Binder mutations against an SCP2 domain-containing protein

The target is an SCP2 domain-containing protein from Bacillaceae: MIIEKLTKLKHQIEVREDLLPLCNDKRLKVFIEWGDAHFDLHIDRSSLTTPASKPYGILHIRTDEQTLQELLDGEVQLRSIRKQQVVDGDYQHILLVEALLFLGGKGSL

The starting design is a 65-residue minibinder: SSARERELLAFLDVIDEMDRRGEREGKLSKEGMRLLRKVYREIRRVFEALIRKGRREAARAAANQ

Predicted starting complex, target first:
Amino acid sequence: MIIEKLTKLKHQIEVREDLLPLCNDKRLKVFIEWGDAHFDLHIDRSSLTTPASKPYGILHIRTDEQTLQELLDGEVQLRSIRKQQVVDGDYQHILLVEALLFLGGKGSL
Amino acid sequence: SSARERELLAFLDVIDEMDRRGEREGKLSKEGMRLLRKVYREIRRVFEALIRKGRREAARAAANQ
Repeated sequence: MIIEKLTKLKHQIEVREDLLPLCNDKRLKVFIEWGDAHFDLHIDRSSLTTPASKPYGILHIRTDEQTLQELLDGEVQLRSIRKQQVVDGDYQHILLVEALLFLGGKGSL
Repeated sequence: SSARERELLAFLDVIDEMDRRGEREGKLSKEGMRLLRKVYREIRRVFEALIRKGRREAARAAANQ
């Protein structure tokens, strides 16, 4: 189920030690929409030195259930769907989320 | 395992090509390229550490058989 996989990924981003270098001090909000559903994923494992006033980066993903399932399973890459789906954000953030999706899905097994 | 390692290495190859393509095509500003390359280095560091860890675990498992 999509929500369960997204919740698992969110938990991994929050707790996995091997993901900390990618998630530390990133301050990125990822808004994911498919059909009438949505999920908010925040990549913001704060350090003691992160300024509270630093603005968040924003990445919007609007896609369909099948494509999202493939993304979460690591079968397609976020950068590869940009023409057919809405992936709106800085390229650095697209790449970061792509790596997290890979490590949280296919690469986690 | 070697399947996981191959996929991690394949992902790194794509990142390297994107880095070369971005610079070659001039689509990002100098600051944009700097930020992107910082993320590339962070990703590479994490993936390489995972590959080394996987190799150590496989070697330890083989020694225990």

All structures and outcomes here are computed from models of the binding interface rather than measured.

The first candidate carries Leu8Phe, in the binder's first helix, where leucine rests against the target's Phe102. It scores far below the starting design. The model cannot place it reliably on the target, perhaps because a rigid ring needs more room than this spot offers.

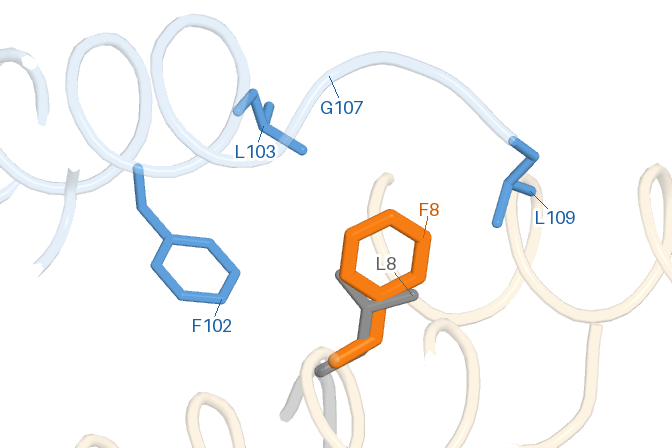
Leu8Phe, with the old side chain gray, the new one orange, and target residues including Phe102 and Leu103 blue. Only one of the repeated predictions is pictured each time, with dashes for its possible hydrogen bonds; the discussion ignores those that don't recur across predictions.

Arg4Leu removes a first-helix arginine that hydrogen bonds to the backbone of target Gly107 but lies near the similarly charged target Arg16. The mutation is predicted to be harmful. No dependable pose emerges, and losing the hydrogen bond may cost more than relieving the repulsion gains.

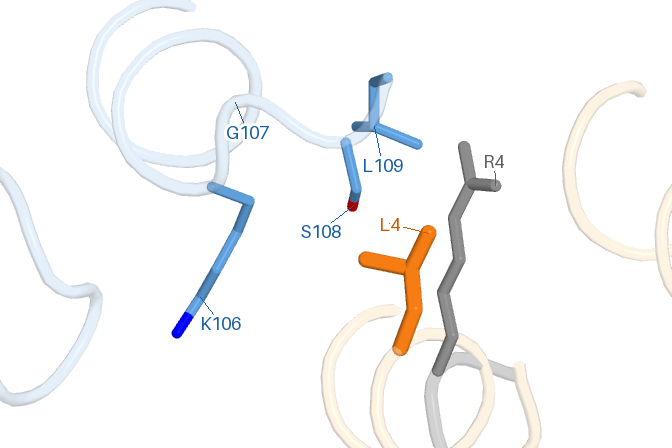
Arg4Leu beside target residues Lys106 through Leu109.

On the second helix, Val46Tyr replaces a valine that touches the target's Pro21 and Leu22. This candidate is much less likely to bind, by the model. Its placement is uncertain, but tyrosine is plausibly too large for the site.

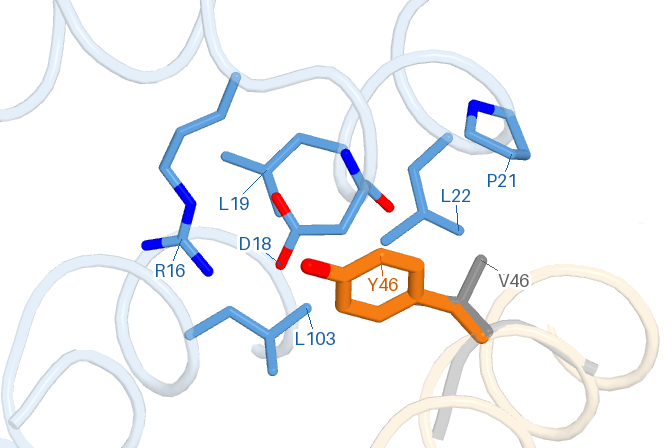
Val46Tyr laid onto the earlier pose, near target Leu19, Pro21 and Leu22.

The next candidate combines Arg4Tyr, Leu8Ile and, on the second helix, Leu36Phe. The arginine bonds to target Gly107, the first leucine meets target Phe102, and the second meets target Tyr91 and Leu95. The combination comes out far behind in the prediction. With three mutations and no trustworthy pose, the blame cannot be assigned.

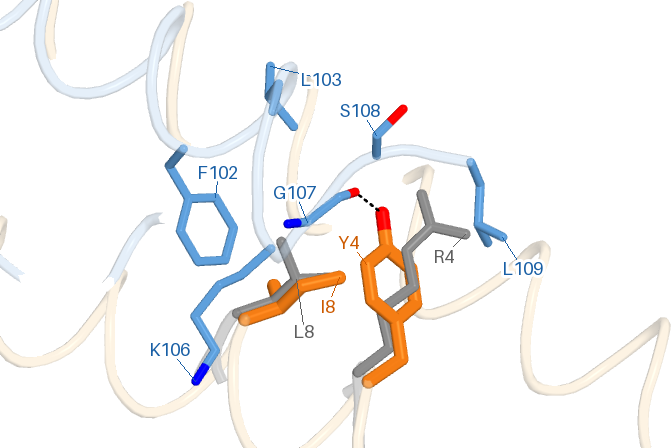
Arg4Tyr and Leu8Ile near target Phe102, Lys106 and Gly107.

Phe47His changes a second-helix ring that lies against the target's Phe102 and Leu103. It is expected to hurt. The model settles on no clear arrangement, possibly because the smaller, more polar histidine is a poor partner for these hydrophobic residues.

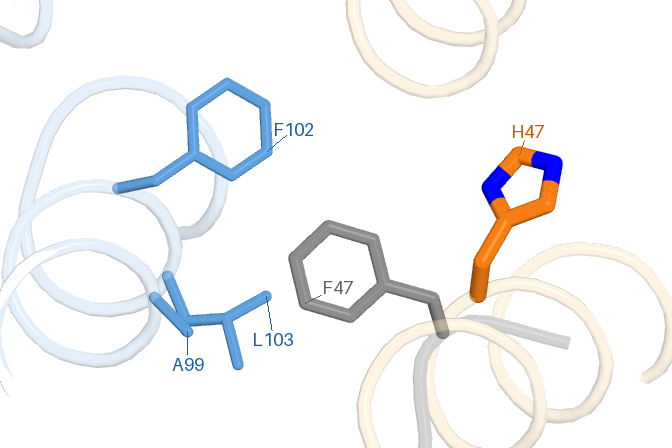
Phe47His laid onto the earlier pose, with target Ala99, Phe102 and Leu103.

Val14Ser alters a first-helix valine that leans on the target's Arg79. It scores far above the starting design and becomes the best design so far. Serine hydrogen bonds to Arg79, suggesting that a hydroxyl suits this charged neighbor better than a hydrocarbon does. On the other helix, binder Glu42 gains contact with target Pro21 and Leu22, and binder Arg45 with that proline.

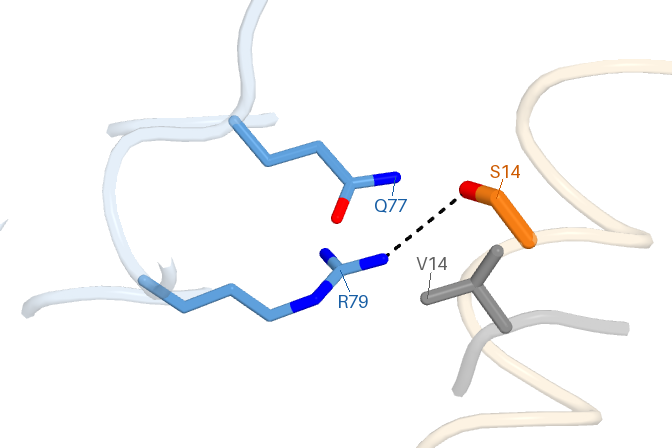
Val14Ser with target Gln77 and Arg79.

With that serine carried forward, Glu42Tyr replaces a glutamate that touches target Pro21 and Leu22 and forms a salt bridge, a pairing of opposite charges, with target Lys26. The mutation is predicted to be very harmful. Tyrosine keeps the packing and hydrogen bonds to the proline's backbone, but it cannot supply the salt bridge, a likely reason for the drop. Binder Val39 also loses target Leu96.

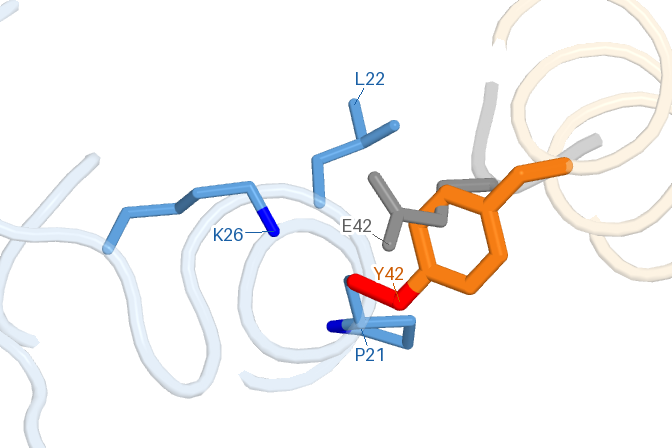
Glu42Tyr with target Pro21, Leu22 and Lys26.

Ser14Ala, Met18Tyr and Val46Ala come together. The serine bonds to target Arg79, the first-helix methionine touches target Arg79 and Tyr91, and the valine meets target Leu19, Pro21 and Leu22. The candidate scores far below the best design so far. Its pose is unreliable, and although removing the serine's hydroxyl may contribute, no mutation is isolated.

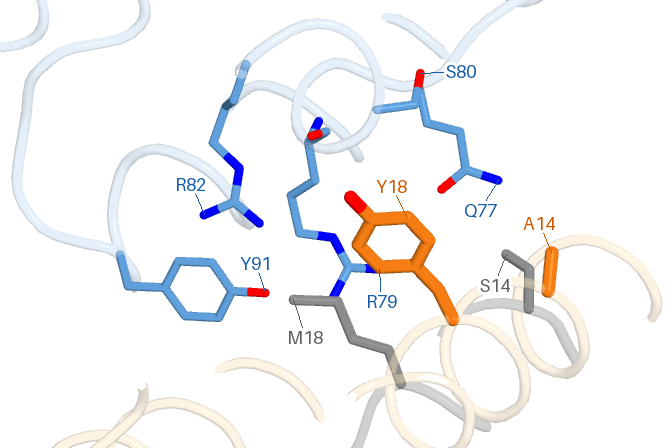
Met18Tyr and Ser14Ala near target Gln77, Arg79 and Tyr91.

Val46Ile adds a single carbon to the valine beside target Leu19, Pro21 and Leu22. It is expected to hurt considerably. Isoleucine keeps the latter two contacts but loses Leu19, while binder Leu35 parts from target Gln92 and binder Arg4 loses a hydrogen bond to the backbone of target Ser108. Together with the tyrosine result, this suggests that even a little extra bulk here disturbs the fit.

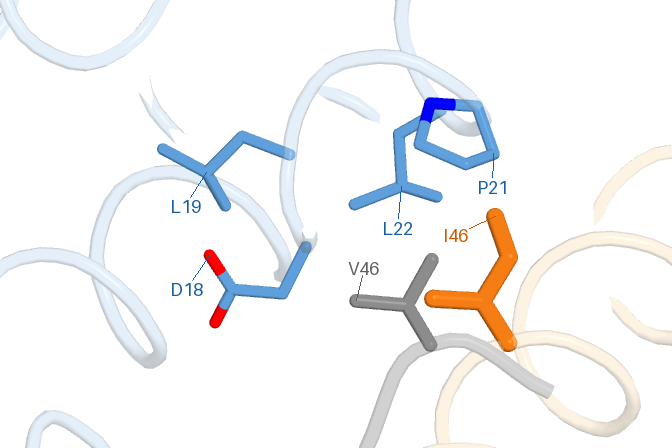
Val46Ile with target Asp18, Leu19, Pro21 and Leu22.

Val39Leu, Glu42Leu and Leu50Val all fall on the second helix. The valine contacts target Gln92, Leu95 and Leu96, the glutamate pairs with target Lys26, and the leucine touches target Leu109. By the model, this candidate is far less likely to bind. No convincing pose appears. Losing the salt bridge is again a suspect, though either other mutation could matter.

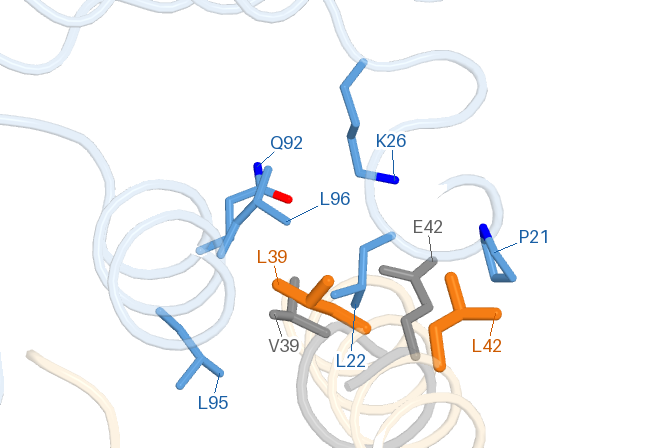
Val39Leu and Glu42Leu near target Lys26, Gln92, Leu95 and Leu96.

Another candidate joins Met18Asp, Leu36Phe and Tyr40Ala. The methionine lies against target Arg79 and Tyr91, the leucine against target Tyr91 and Leu95, and the second-helix tyrosine against that same Leu95. The trio comes out ahead in the prediction and is carried forward. Aspartate forms a salt bridge with Arg79 and a hydrogen bond to Tyr91, phenylalanine keeps the leucine's partners, and alanine only grazes Leu95. The new charge pair is an attractive explanation, but the credit belongs to the set.

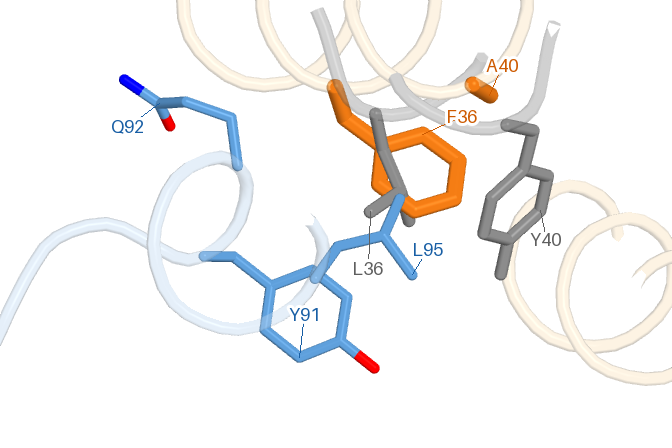
Leu36Phe and Tyr40Ala with target Tyr91, Gln92 and Leu95.

Glu7Lys reverses the charge of a first-helix residue that touches target Phe102 and pairs with target Lys106. It is predicted to be harmless, though no improvement, and is not kept. Lysine retains the Phe102 contact without the salt bridge, so this particular charge pair seems dispensable.

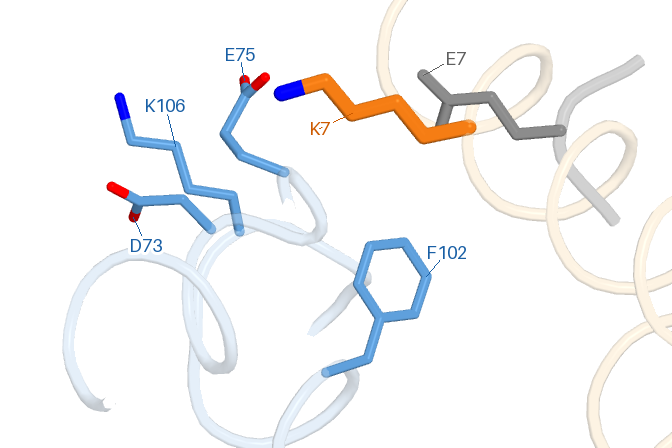
Glu7Lys with target Asp73, Glu75, Phe102 and Lys106.

Gly22Leu adds a side chain at a first-helix position with no consistent target contact. The mutation is predicted to be helpful and joins the best design so far. Leucine reaches the target's Tyr91, and binder Arg21 gains a hydrogen bond to the same tyrosine. Covering more of that ring probably helps, and leucine also favors a helix more than glycine does.

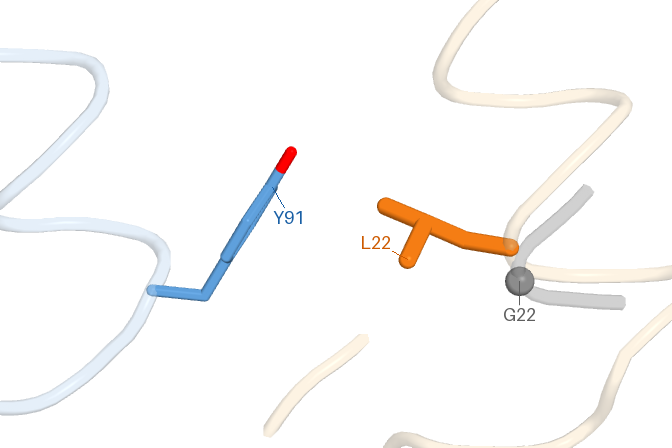
Gly22Leu with target Tyr91.

Leu8Val shortens the binder leucine next to target Phe102. It scores about level with the best design so far and is set aside. Valine still reaches Phe102 and adds target Leu109, so the position appears to accept a smaller hydrophobic residue more readily than a bulky ring.

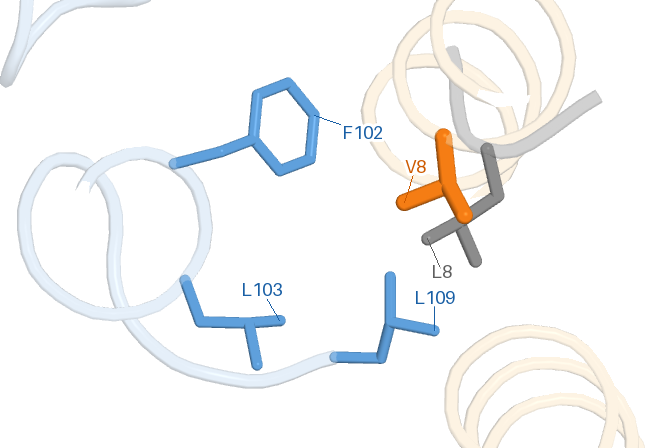
Leu8Val with target Phe102, Leu103 and Leu109.

Leu50Asn puts a polar group where the binder's leucine now only brushes target Asp18 and Leu103. The prediction is essentially unchanged, and leucine stays. Asparagine makes no lasting contact, but there was probably little to lose.

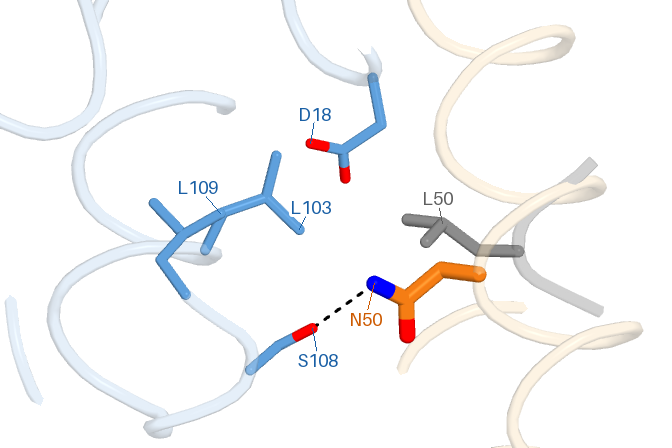
Leu50Asn with target Asp18, Leu103, Ser108 and Leu109.

Asp18Glu, Phe36Ile and Val39Phe are tried together. The binder's aspartate bonds to target Arg79 and Tyr91, its phenylalanine touches target Tyr91 and Leu95, and its valine meets target Gln92, Leu95 and Leu96. The candidate comes out behind in the prediction. Glutamate keeps the Tyr91 bond but not the salt bridge, and both other positions lose Leu95, although the new ring reaches target Lys26 and His93. Either loss could matter, and keeping a charge evidently does not guarantee keeping its pairing.

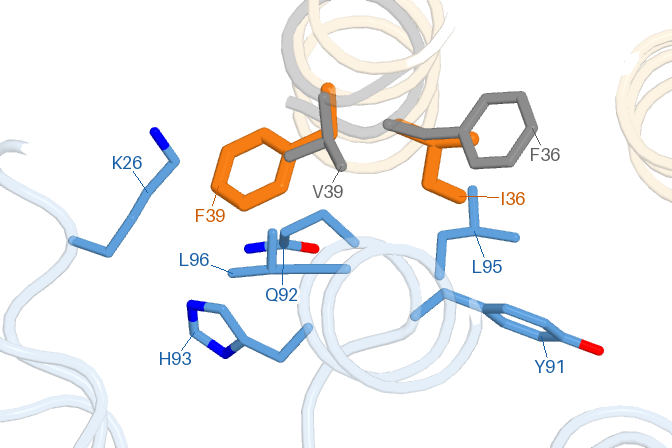
Val39Phe and Phe36Ile near target Lys26, Tyr91, Gln92 and Leu95.

Phe11Gln, Asp18Lys and Leu28Tyr make up the next candidate. The first-helix phenylalanine covers target Glu98, Ala99 and Phe102, the aspartate bonds to target Arg79 and Tyr91, and the loop leucine touches that tyrosine. Together they are expected to hurt badly. Glutamine retains only Phe102, lysine hardly reaches either partner, and the new tyrosine hydrogen bonds to Tyr91. A positive charge facing Arg79 is a plausible cause, though it is not tested alone.

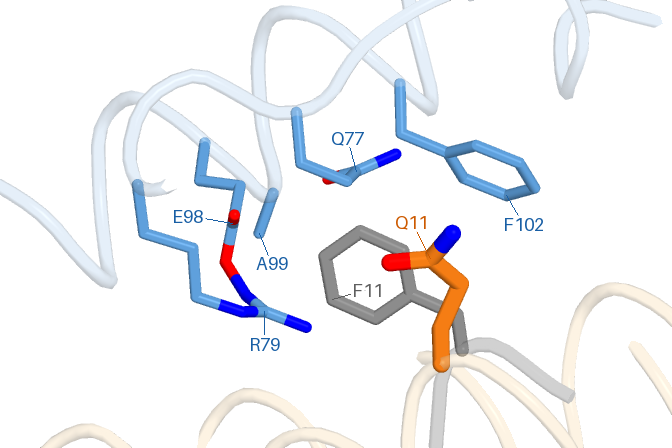
Phe11Gln near target Glu98, Ala99 and Phe102.

Phe11Asn alone replaces the same ring over target Glu98, Ala99 and Phe102. It comes out roughly even in the prediction and is not adopted. Asparagine makes only glancing contact with Glu98 and Phe102, while binder Ser14 gains a hydrogen bond to target Gln77. That bond may compensate, or the ring may matter less than its contacts suggest.

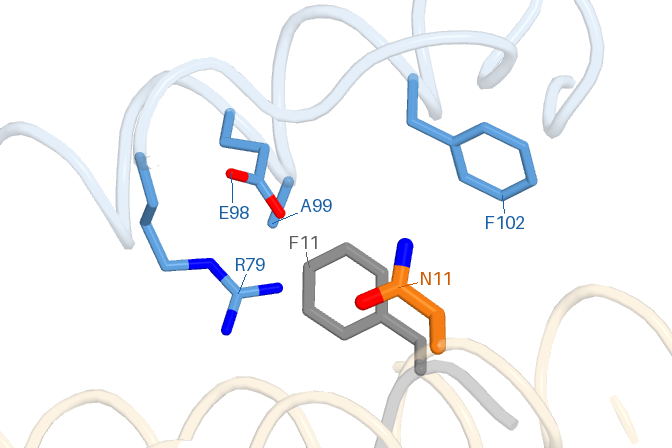
Phe11Asn with target Arg79, Glu98, Ala99 and Phe102.

Phe11Ser is combined with Ile15Arg and Lys53Leu. The phenylalanine covers target Glu98, Ala99 and Phe102, the first-helix isoleucine touches target Leu95, and the second-helix lysine has no regular target partner. This candidate scores far below the best design so far. Serine keeps only Phe102, and leucine stays out of contact. Arginine bonds to target Gln77 and Glu98 but sits near the positive target Arg79. Although binder Asp19 gains a salt bridge to Arg79, binder Ser14 loses its hydrogen bond there, and binder Asp18 loses its bond to target Tyr91. Disturbing this polar network may explain the combined result.

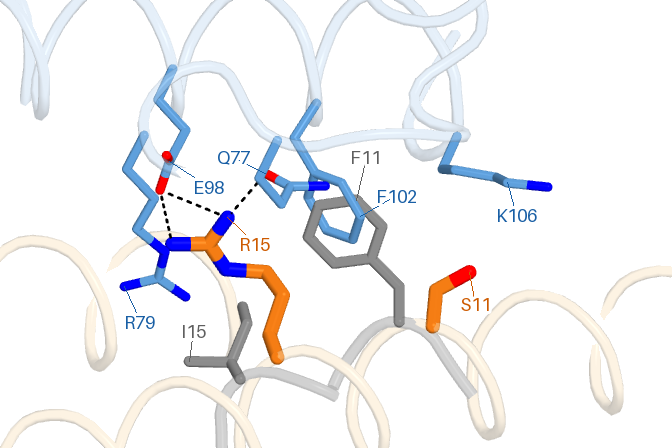
Ile15Arg and Phe11Ser, with the old binder laid onto the new pose, near target Gln77, Arg79, Glu98 and Phe102.

The best design overall carries Val14Ser, Met18Asp, Gly22Leu, Leu36Phe and Tyr40Ala. It comes out far ahead of the start in the prediction, with a confidently modelled interface, and its sequence is: SSARERELLAFLDSIDEDDRRLEREGKLSKEGMRLFRKVAREIRRVFEALIRKGRREAARAAANQ

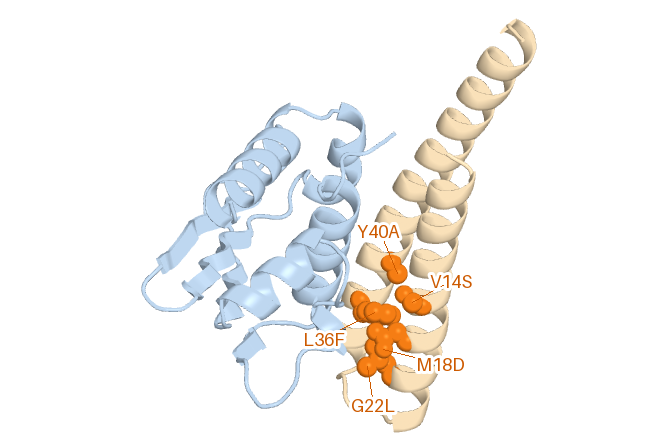
The final complex, with the target pale blue, the binder pale orange, and side chains that differ from the start as orange spheres.

The predictions favor a binder that meets the target's Arg79 with polar partners: serine at position 14, the largest gain from one mutation, and aspartate at 18, which arrives as part of a group. Around the target's Tyr91, they favor leucine at binder position 22, alongside binder Arg21, Leu28 and Phe36.

Elsewhere, the preferred binder is largely hydrophobic. Its Ile15, Val39 and Ile43 gather around target Leu95, its Phe47 covers target Phe102 and Leu103, and its compact Val46 fits against target Pro21 and Leu22. Leucine or valine serves at binder position 8, and glutamate at 42 is favored opposite target Lys26. Binder positions 7, 11 and 50 each tolerate the single mutation tried there. The predictions argue against a bulky ring at 8, leucine at 4, histidine at 47 and larger side chains at 46, and, more tentatively, against positive charges at 15 or 18 near the target's Arg79.